Client: What is the most distinctive residue at this site?

Consultant: Arguably a loop tryptophan of the target, a VOC family protein from Nocardioides, which lies against the first two helices of a 67-residue minibinder. All structures and effects here are computed, with nothing measured.

Client: The target sequence is: METTAGTNAPATVSLGAVNVAAHDPEGLAAFWSTVLGAPSTSPMPGLVILPATPGGFGMMFMPRTDESGSTLHLDLTVPWGSRAAEVERLLAAGAEHRWDVLDEVPWVRWTTLADPEGNLFCLGEHPPGEPTA

The starting binder is: NLKNLRFFYRRMAKDLYDKFKANGLFDEEFDELFEEIVEAFEDEDSSEEEFEELMQKMLELLQKKLQ

Folding the sequences together gives this model.
Amino acid sequence: METTAGTNAPATVSLGAVNVAAHDPEGLAAFWSTVLGAPSTSPMPGLVILPATPGGFGMMFMPRTDESGSTLHLDLTVPWGSRAAEVERLLAAGAEHRWDVLDEVPWVRWTTLADPEGNLFCLGEHPPGEPTA
Amino acid sequence: NLKNLRFFYRRMAKDLYDKFKANGLFDEEFDELFEEIVEAFEDEDSSEEEFEELMQKMLELLQKKLQ
């Protein structure tokens, strides 16, 4: 009997965006636009986005505001209603809880976590009928 | 194209909100600004220029408070 020995990673977690703190947002975005073959746009001075990369995730490049923080921040998306259970699974895997934002921003509920080396990332869920990407 | 812009502004506002939370920077000035941002998202007639102005204010406020 063939075993499916590989673990099925939860198909419900997807990468919505990578947010980048940059000393030169325009220059760094141009680099990643070239690497990914993805168009960029600047909706305002000091901010550049790649709204549609080939992988289906976005990138946002903004001015770096501190010297000690991580420069990359993953915005992960899960189905509406599944965030709390996924947070518990990630804590069991070694993530650390940092904070929740559940009702303050109407179009998304999220938990910010740290990975085992202290890099922050978000696990967000979007109410039904809201665009998710 | 228009739906992508509103989606982008939602993502930007969420990211900026998380940075205010991370740094403990909430105050009355932020609360008033964020209320305007939420109202703009609820108003289907809000213009791209209105969102750009609000997002710029939010970013500038963050930078000011982190100085």

The first mutant is D18E. Binder D18 hydrogen-bonds to target W99, W110 and T112. Is this a gain-of-binding variant?

Consultant: No, predicted binding is neutral. Glutamate keeps those bonds and also reaches target H73 and C122, so either acid seems to fit. The parent sequence, meaning the best so far, stays unchanged.

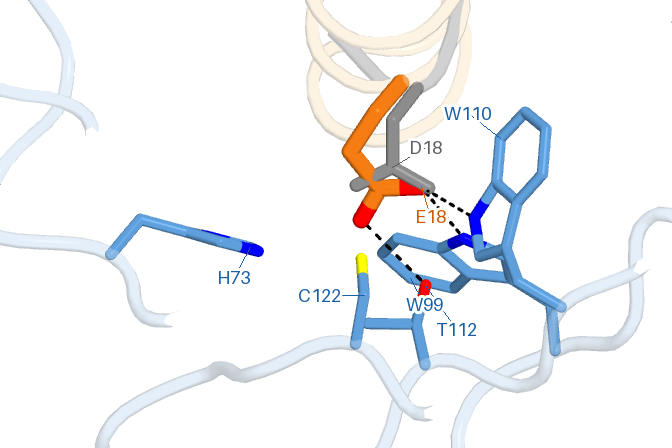
D18E beside target W99, W110 and T112, with the old side chain gray, the new one orange and target residues blue. Only one of the repeated predictions is pictured each time, with dashes for its possible hydrogen bonds; the text goes by what most predictions agree on, which may be fewer bonds.

Client: Binder D15 hydrogen-bonds to target N19. After D15Q, is binding more or less avid?

Consultant: Apparently neither, in the prediction. Glutamine retains that bond, adds one to target D75 and touches M60, with no net benefit.

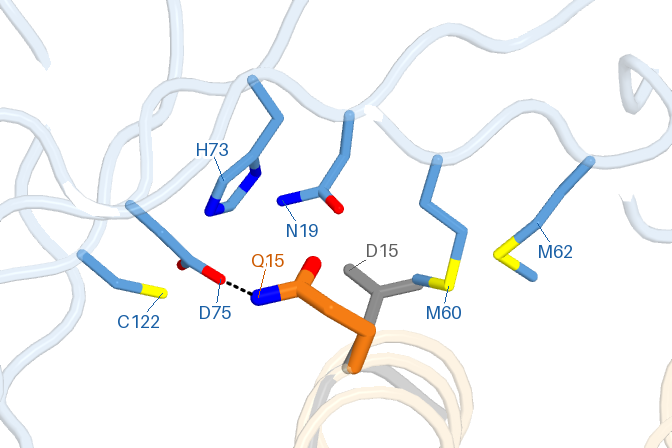
D15Q with target N19, M60 and D75.

Client: Are D18G, F34D and E52R favourable together? Binder D18 has its hydrogen bonds, F34 rests on target V105, and E52 grazes P43 and M44.

Consultant: No, they are predicted to be strongly unfavourable. Arginine bonds to the backbone of target P43, but glycine forfeits the aspartate's bonds and position 34 leaves V105. Either loss could be responsible.

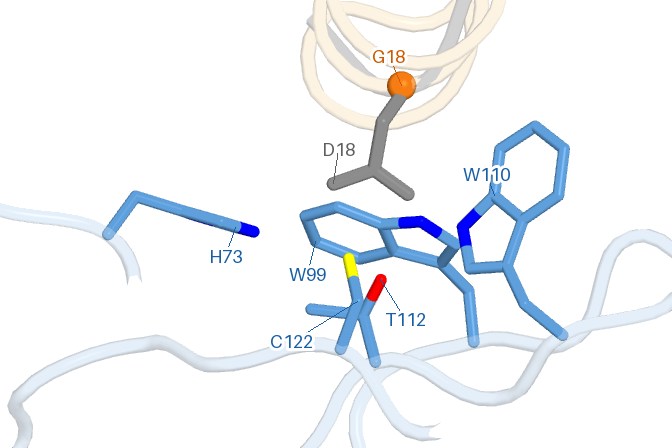
D18G with target W99, W110 and T112.

Client: Binder R11 lies against target G16 and A17 and forms a salt bridge with D75. Would R11W be worth keeping?

Consultant: Yes, predicted binding improves, and this becomes the parent sequence. Tryptophan covers target A17, I49, G58, M59 and M60 and hydrogen-bonds to N19. Burying a broad ring on these largely nonpolar strand residues probably outweighs the lost salt bridge.

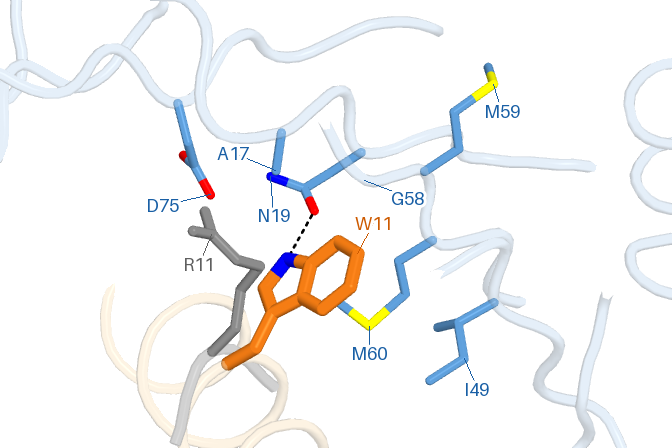
R11W with target A17, N19, I49, M60 and D75.

Client: Binder K19 has no steady partner. How would you describe the impact of K19R?

Consultant: Negative, the prediction suggests, so it is dropped. Arginine only brushes target M62, P63 and T65, which does not explain the decline.

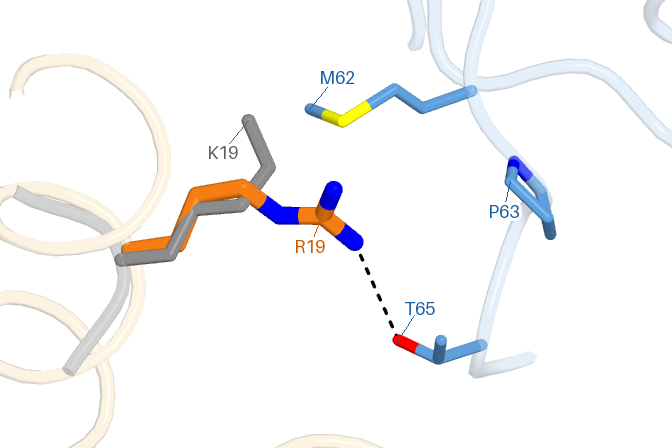
K19R with target M62, P63 and T65.

Client: Binder Q63 skims target P63 and T65. Characterise the effect of Q63M.

Consultant: Neutral: modelled binding is about the same. Methionine settles against both, but may be too peripheral to matter.

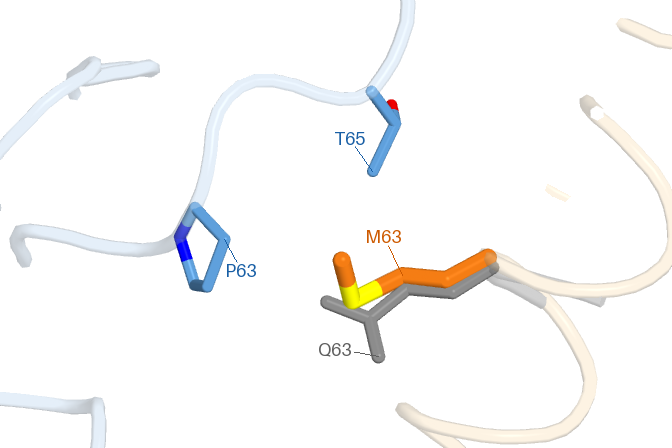
Q63M with target P63 and T65.

Client: Do Y17R, A22G and E42L make a gain-of-binding variant? Binder Y17 contacts target V101, E104, V105 and W110, A22 touches W99, and E42 has no regular contact.

Consultant: No, predicted binding falls steeply. Arginine pairs with target E104 and still meets W110, but loses both valines. Glycine nearly leaves W99, and leucine finds no partner. Lost nonpolar packing is a plausible cause, and glycine may also loosen the helix.

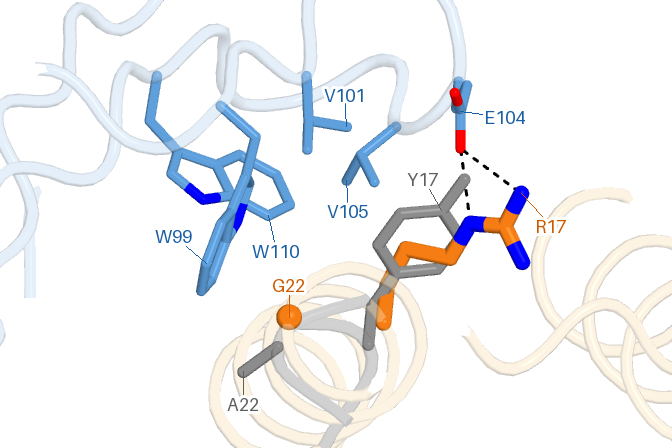
Y17R and A22G with target W99, V101, E104, V105 and W110.

Client: Binder M12 sits on target M44, L47 and M60, A13 on W107, and D18 bonds to W99, W110 and T112. After M12I, A13K and D18K, is binding more or less avid?

Consultant: Far less avid, by prediction. No reliable placement emerges, so new contacts cannot be read. I suspect D18K, since lysine cannot accept hydrogen bonds as the acid does, but the substitutions are not separated.

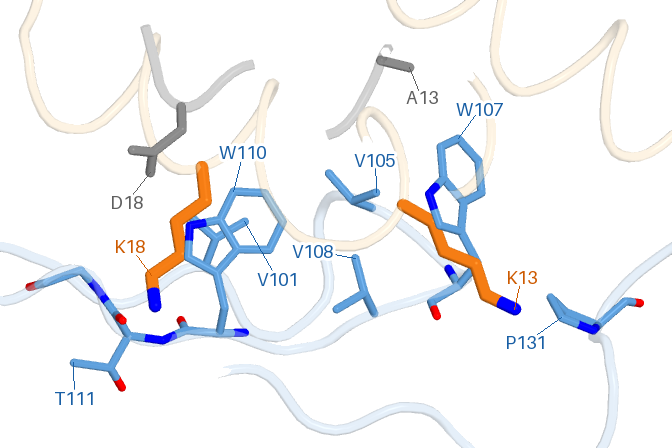
D18K and A13K, laid onto the earlier design's pose, with target W107, W110 and T112.

Client: In the parent sequence, E52 leans on target M44. Is E52G favourable?

Consultant: Neither favourable nor harmful, as modelled. Glycine gives up most of that contact, which suggests it contributes little.

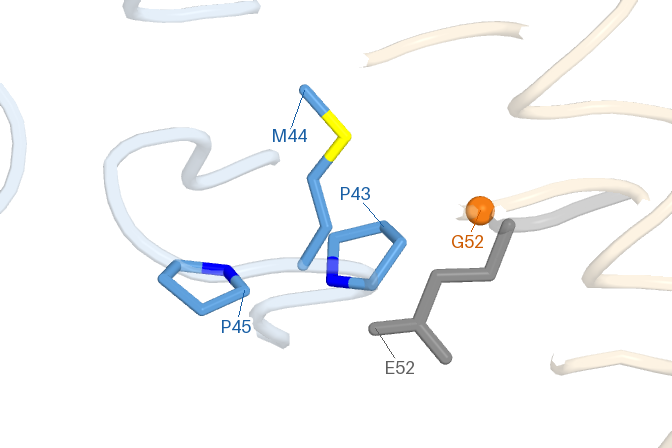
E52G with target P43, M44 and P45.

Client: Would E52A, replacing the same glutamate on target M44, be worth keeping?

Consultant: Not especially; predicted binding barely changes. Alanine just grazes target P43 and M44, so a long side chain seems optional here.

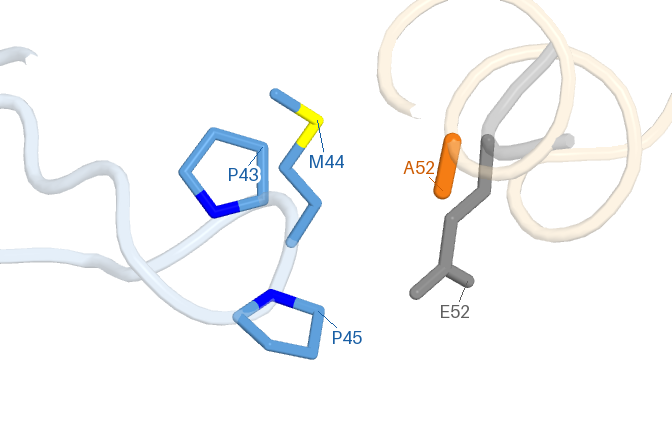
E52A with target P43, M44 and P45.

Client: What is the impact of V38T, E52K and Q56N? Binder V38 touches target P106, while E52 and Q56 touch M44.

Consultant: Negligible, the calculation suggests. Threonine and asparagine keep their predecessors' partners, while lysine makes only glancing contact. Similar shapes probably suffice at 38 and 56, and even reversed charge appears tolerated at 52.

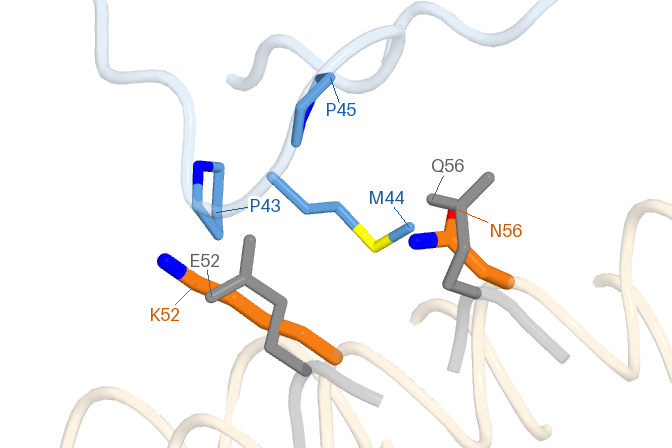
E52K and Q56N with target P43, M44 and P45.

Client: Binder L66 hardly reaches target T65 in the parent sequence. Characterise L66M.

Consultant: Neutral: expected binding is essentially unaltered. Methionine lies against target T65 and D66, but contact at this end of the third helix seems to add little.

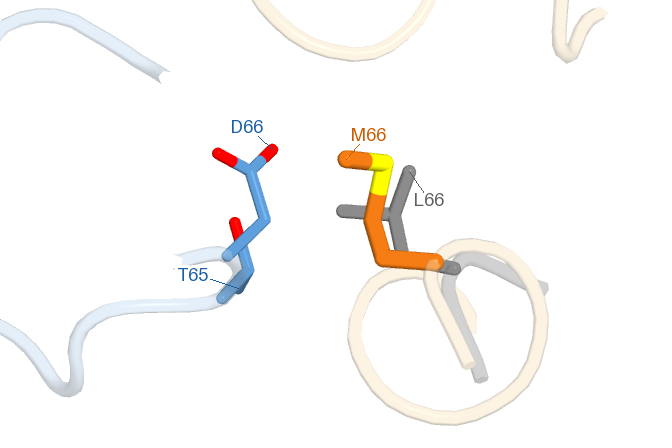
L66M with target T65 and D66.

Client: Binder Q63 still only skims target P63 and T65. Is Q63H a gain-of-binding variant?

Consultant: No, it is predicted to be neutral. Histidine meets both residues as methionine does, again suggesting an undemanding position.

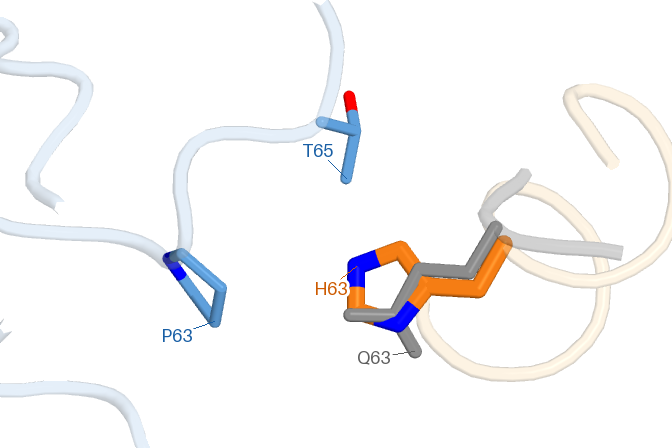
Q63H with target P63 and T65.

Client: Binder W11 covers the patch around target M60, K14 pairs with D75 and lies along V108, W110 and C122, and F41 touches W107. After W11Q, K14F and F41Q, is binding more or less avid?

Consultant: Much less avid, in the prediction. Glutamine at 11 largely vacates the patch. Phenylalanine at 14 keeps the packing but loses the salt bridge, and binder D15 sits near the like-charged target D75. Glutamine at 41 still touches target W107. The changes at 11 and 14 look the likelier causes.

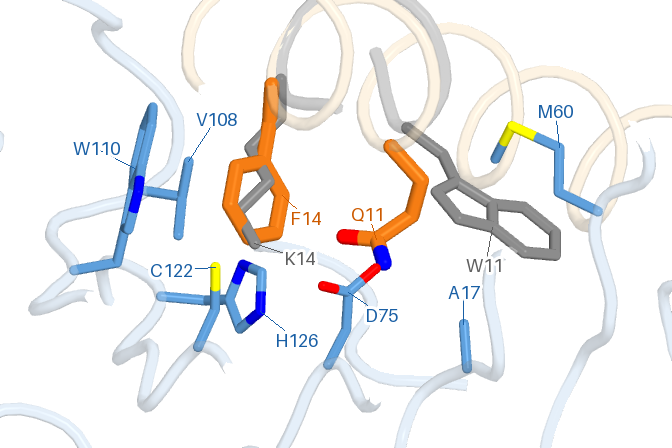
K14F and W11Q with target A17, M60, D75 and W110.

Client: Are A13I, D18G and K21F favourable? Binder A13 touches target W107, D18 makes its usual bonds, and K21 lies on W99.

Consultant: No, predicted binding suffers heavily. Isoleucine and phenylalanine keep those tryptophan contacts, but glycine loses the hydrogen bonds, and binder W11 slips off target I49. Every mutant lacking an acid at 18 fares badly, which implicates that position, though each carries other substitutions.

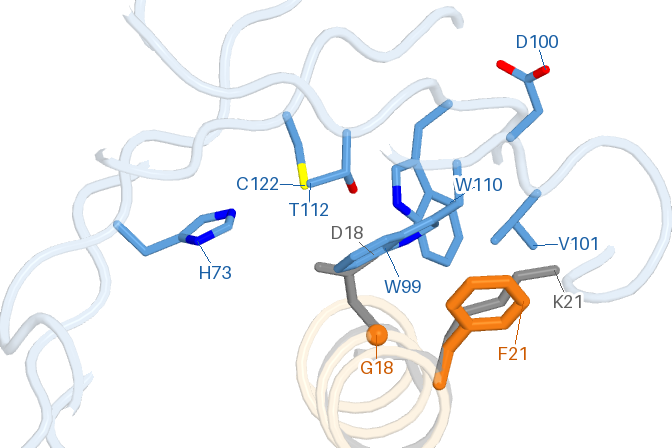
D18G and K21F with target W99, W110 and T112.

Client: Binder R10 bonds through the backbone to target W107 and pairs with E130, A13 touches W107, and D18 bonds to W99, W110 and T112. Would R10K, A13L and D18E be worth keeping?

Consultant: Not especially; computed binding hardly moves. All those interactions survive, probably because the charges are conserved and there is room for leucine beside target W107.

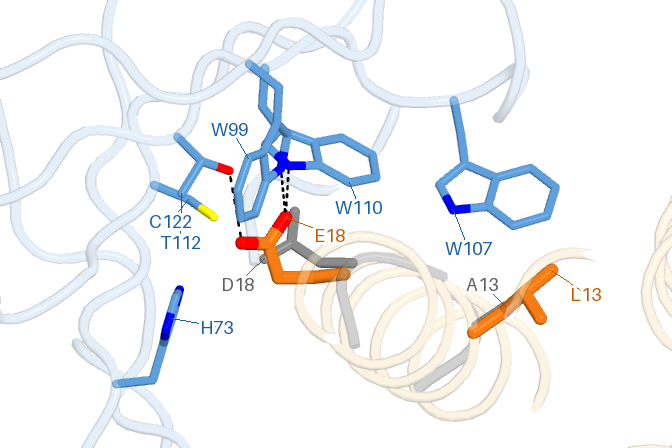
D18E and A13L with target W99, W107, W110 and T112.

Client: What is the impact of F7N, R10K and M12I? Binder F7 has no stable contact, R10 engages target W107 and E130, and M12 sits on M44, L47 and M60.

Consultant: Positive, according to the prediction, and all three enter the parent sequence. Asparagine touches target P131, lysine keeps arginine's partners, and isoleucine trades M60 for P43. Binder Y9 also bonds to the backbone of target P43, while binder E52 and M55 gain target P45 and M44. A closer fit along that loop may explain it, but no single substitution can be credited.

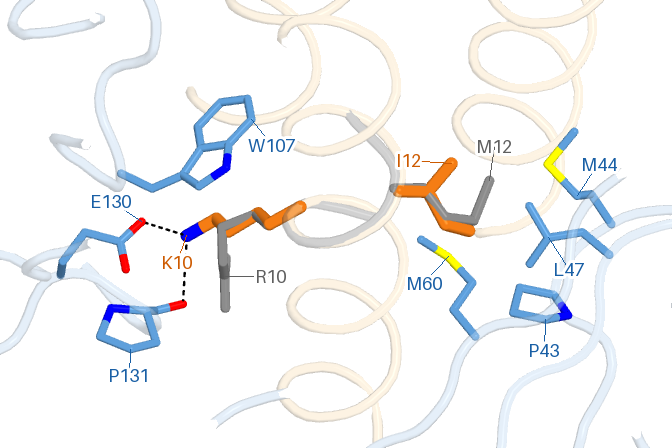
M12I and R10K with target P43, M44, L47, W107 and E130.

Client: Characterise D18E, K19R and N23Q. Binder D18 retains its bonds, K19 now brushes target M62, and N23 has no steady partner.

Consultant: Neutral: predicted binding is about level, so the parent sequence stands. Glutamate preserves the bonds, arginine rests on target M62, and glutamine bonds to target D66. The decline with K19R alone does not recur, perhaps because its surroundings differ.

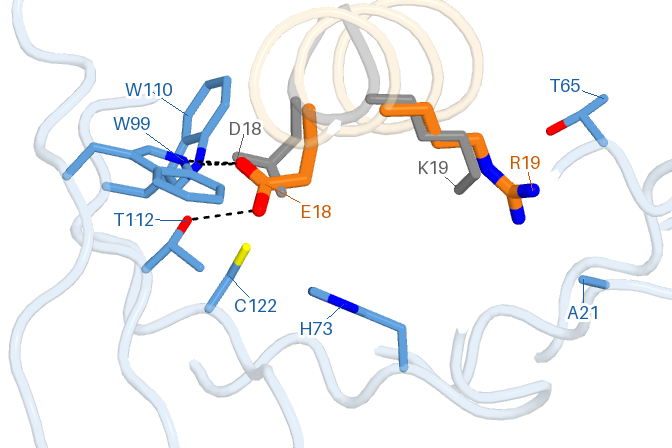
D18E and K19R with target T65, W99, W110 and T112.

Client: Which design is best overall?

Consultant: The one carrying F7N, R10K, R11W and M12I, whose predicted binding is far better than at the start, with a confidently modelled interface: NLKNLRNFYKWIAKDLYDKFKANGLFDEEFDELFEEIVEAFEDEDSSEEEFEELMQKMLELLQKKLQ

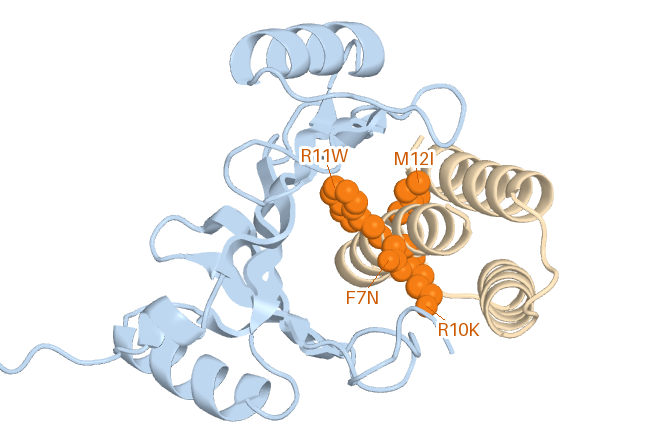
The final complex, with the target pale blue, the binder pale orange and side chains that differ from the start as orange spheres.

Client: What does this target want from a binder?

Consultant: The predictions favour an interface carried by the first helix. The clearest evidence is for tryptophan at binder position 11, over target A17, I49 and M60. They also favour an acid of either length at 18, bonding to target W99, W110 and T112.

With less certainty, they favour lysine at 14 facing target D75, tyrosine at 17 against V101, V105 and W110, and a basic residue at 10 near E130. Nonpolar side chains suit binder position 12, beside target M44 and L47, and 34, on V105.

They argue against glycine or lysine at 18 and against replacing the binder's aromatics at 11, 17 and 34 with polar residues, although that evidence comes from combined substitutions. Binder positions 52, 63 and 66 tolerate change, and extra contact at 63 or 66 brings no predicted gain.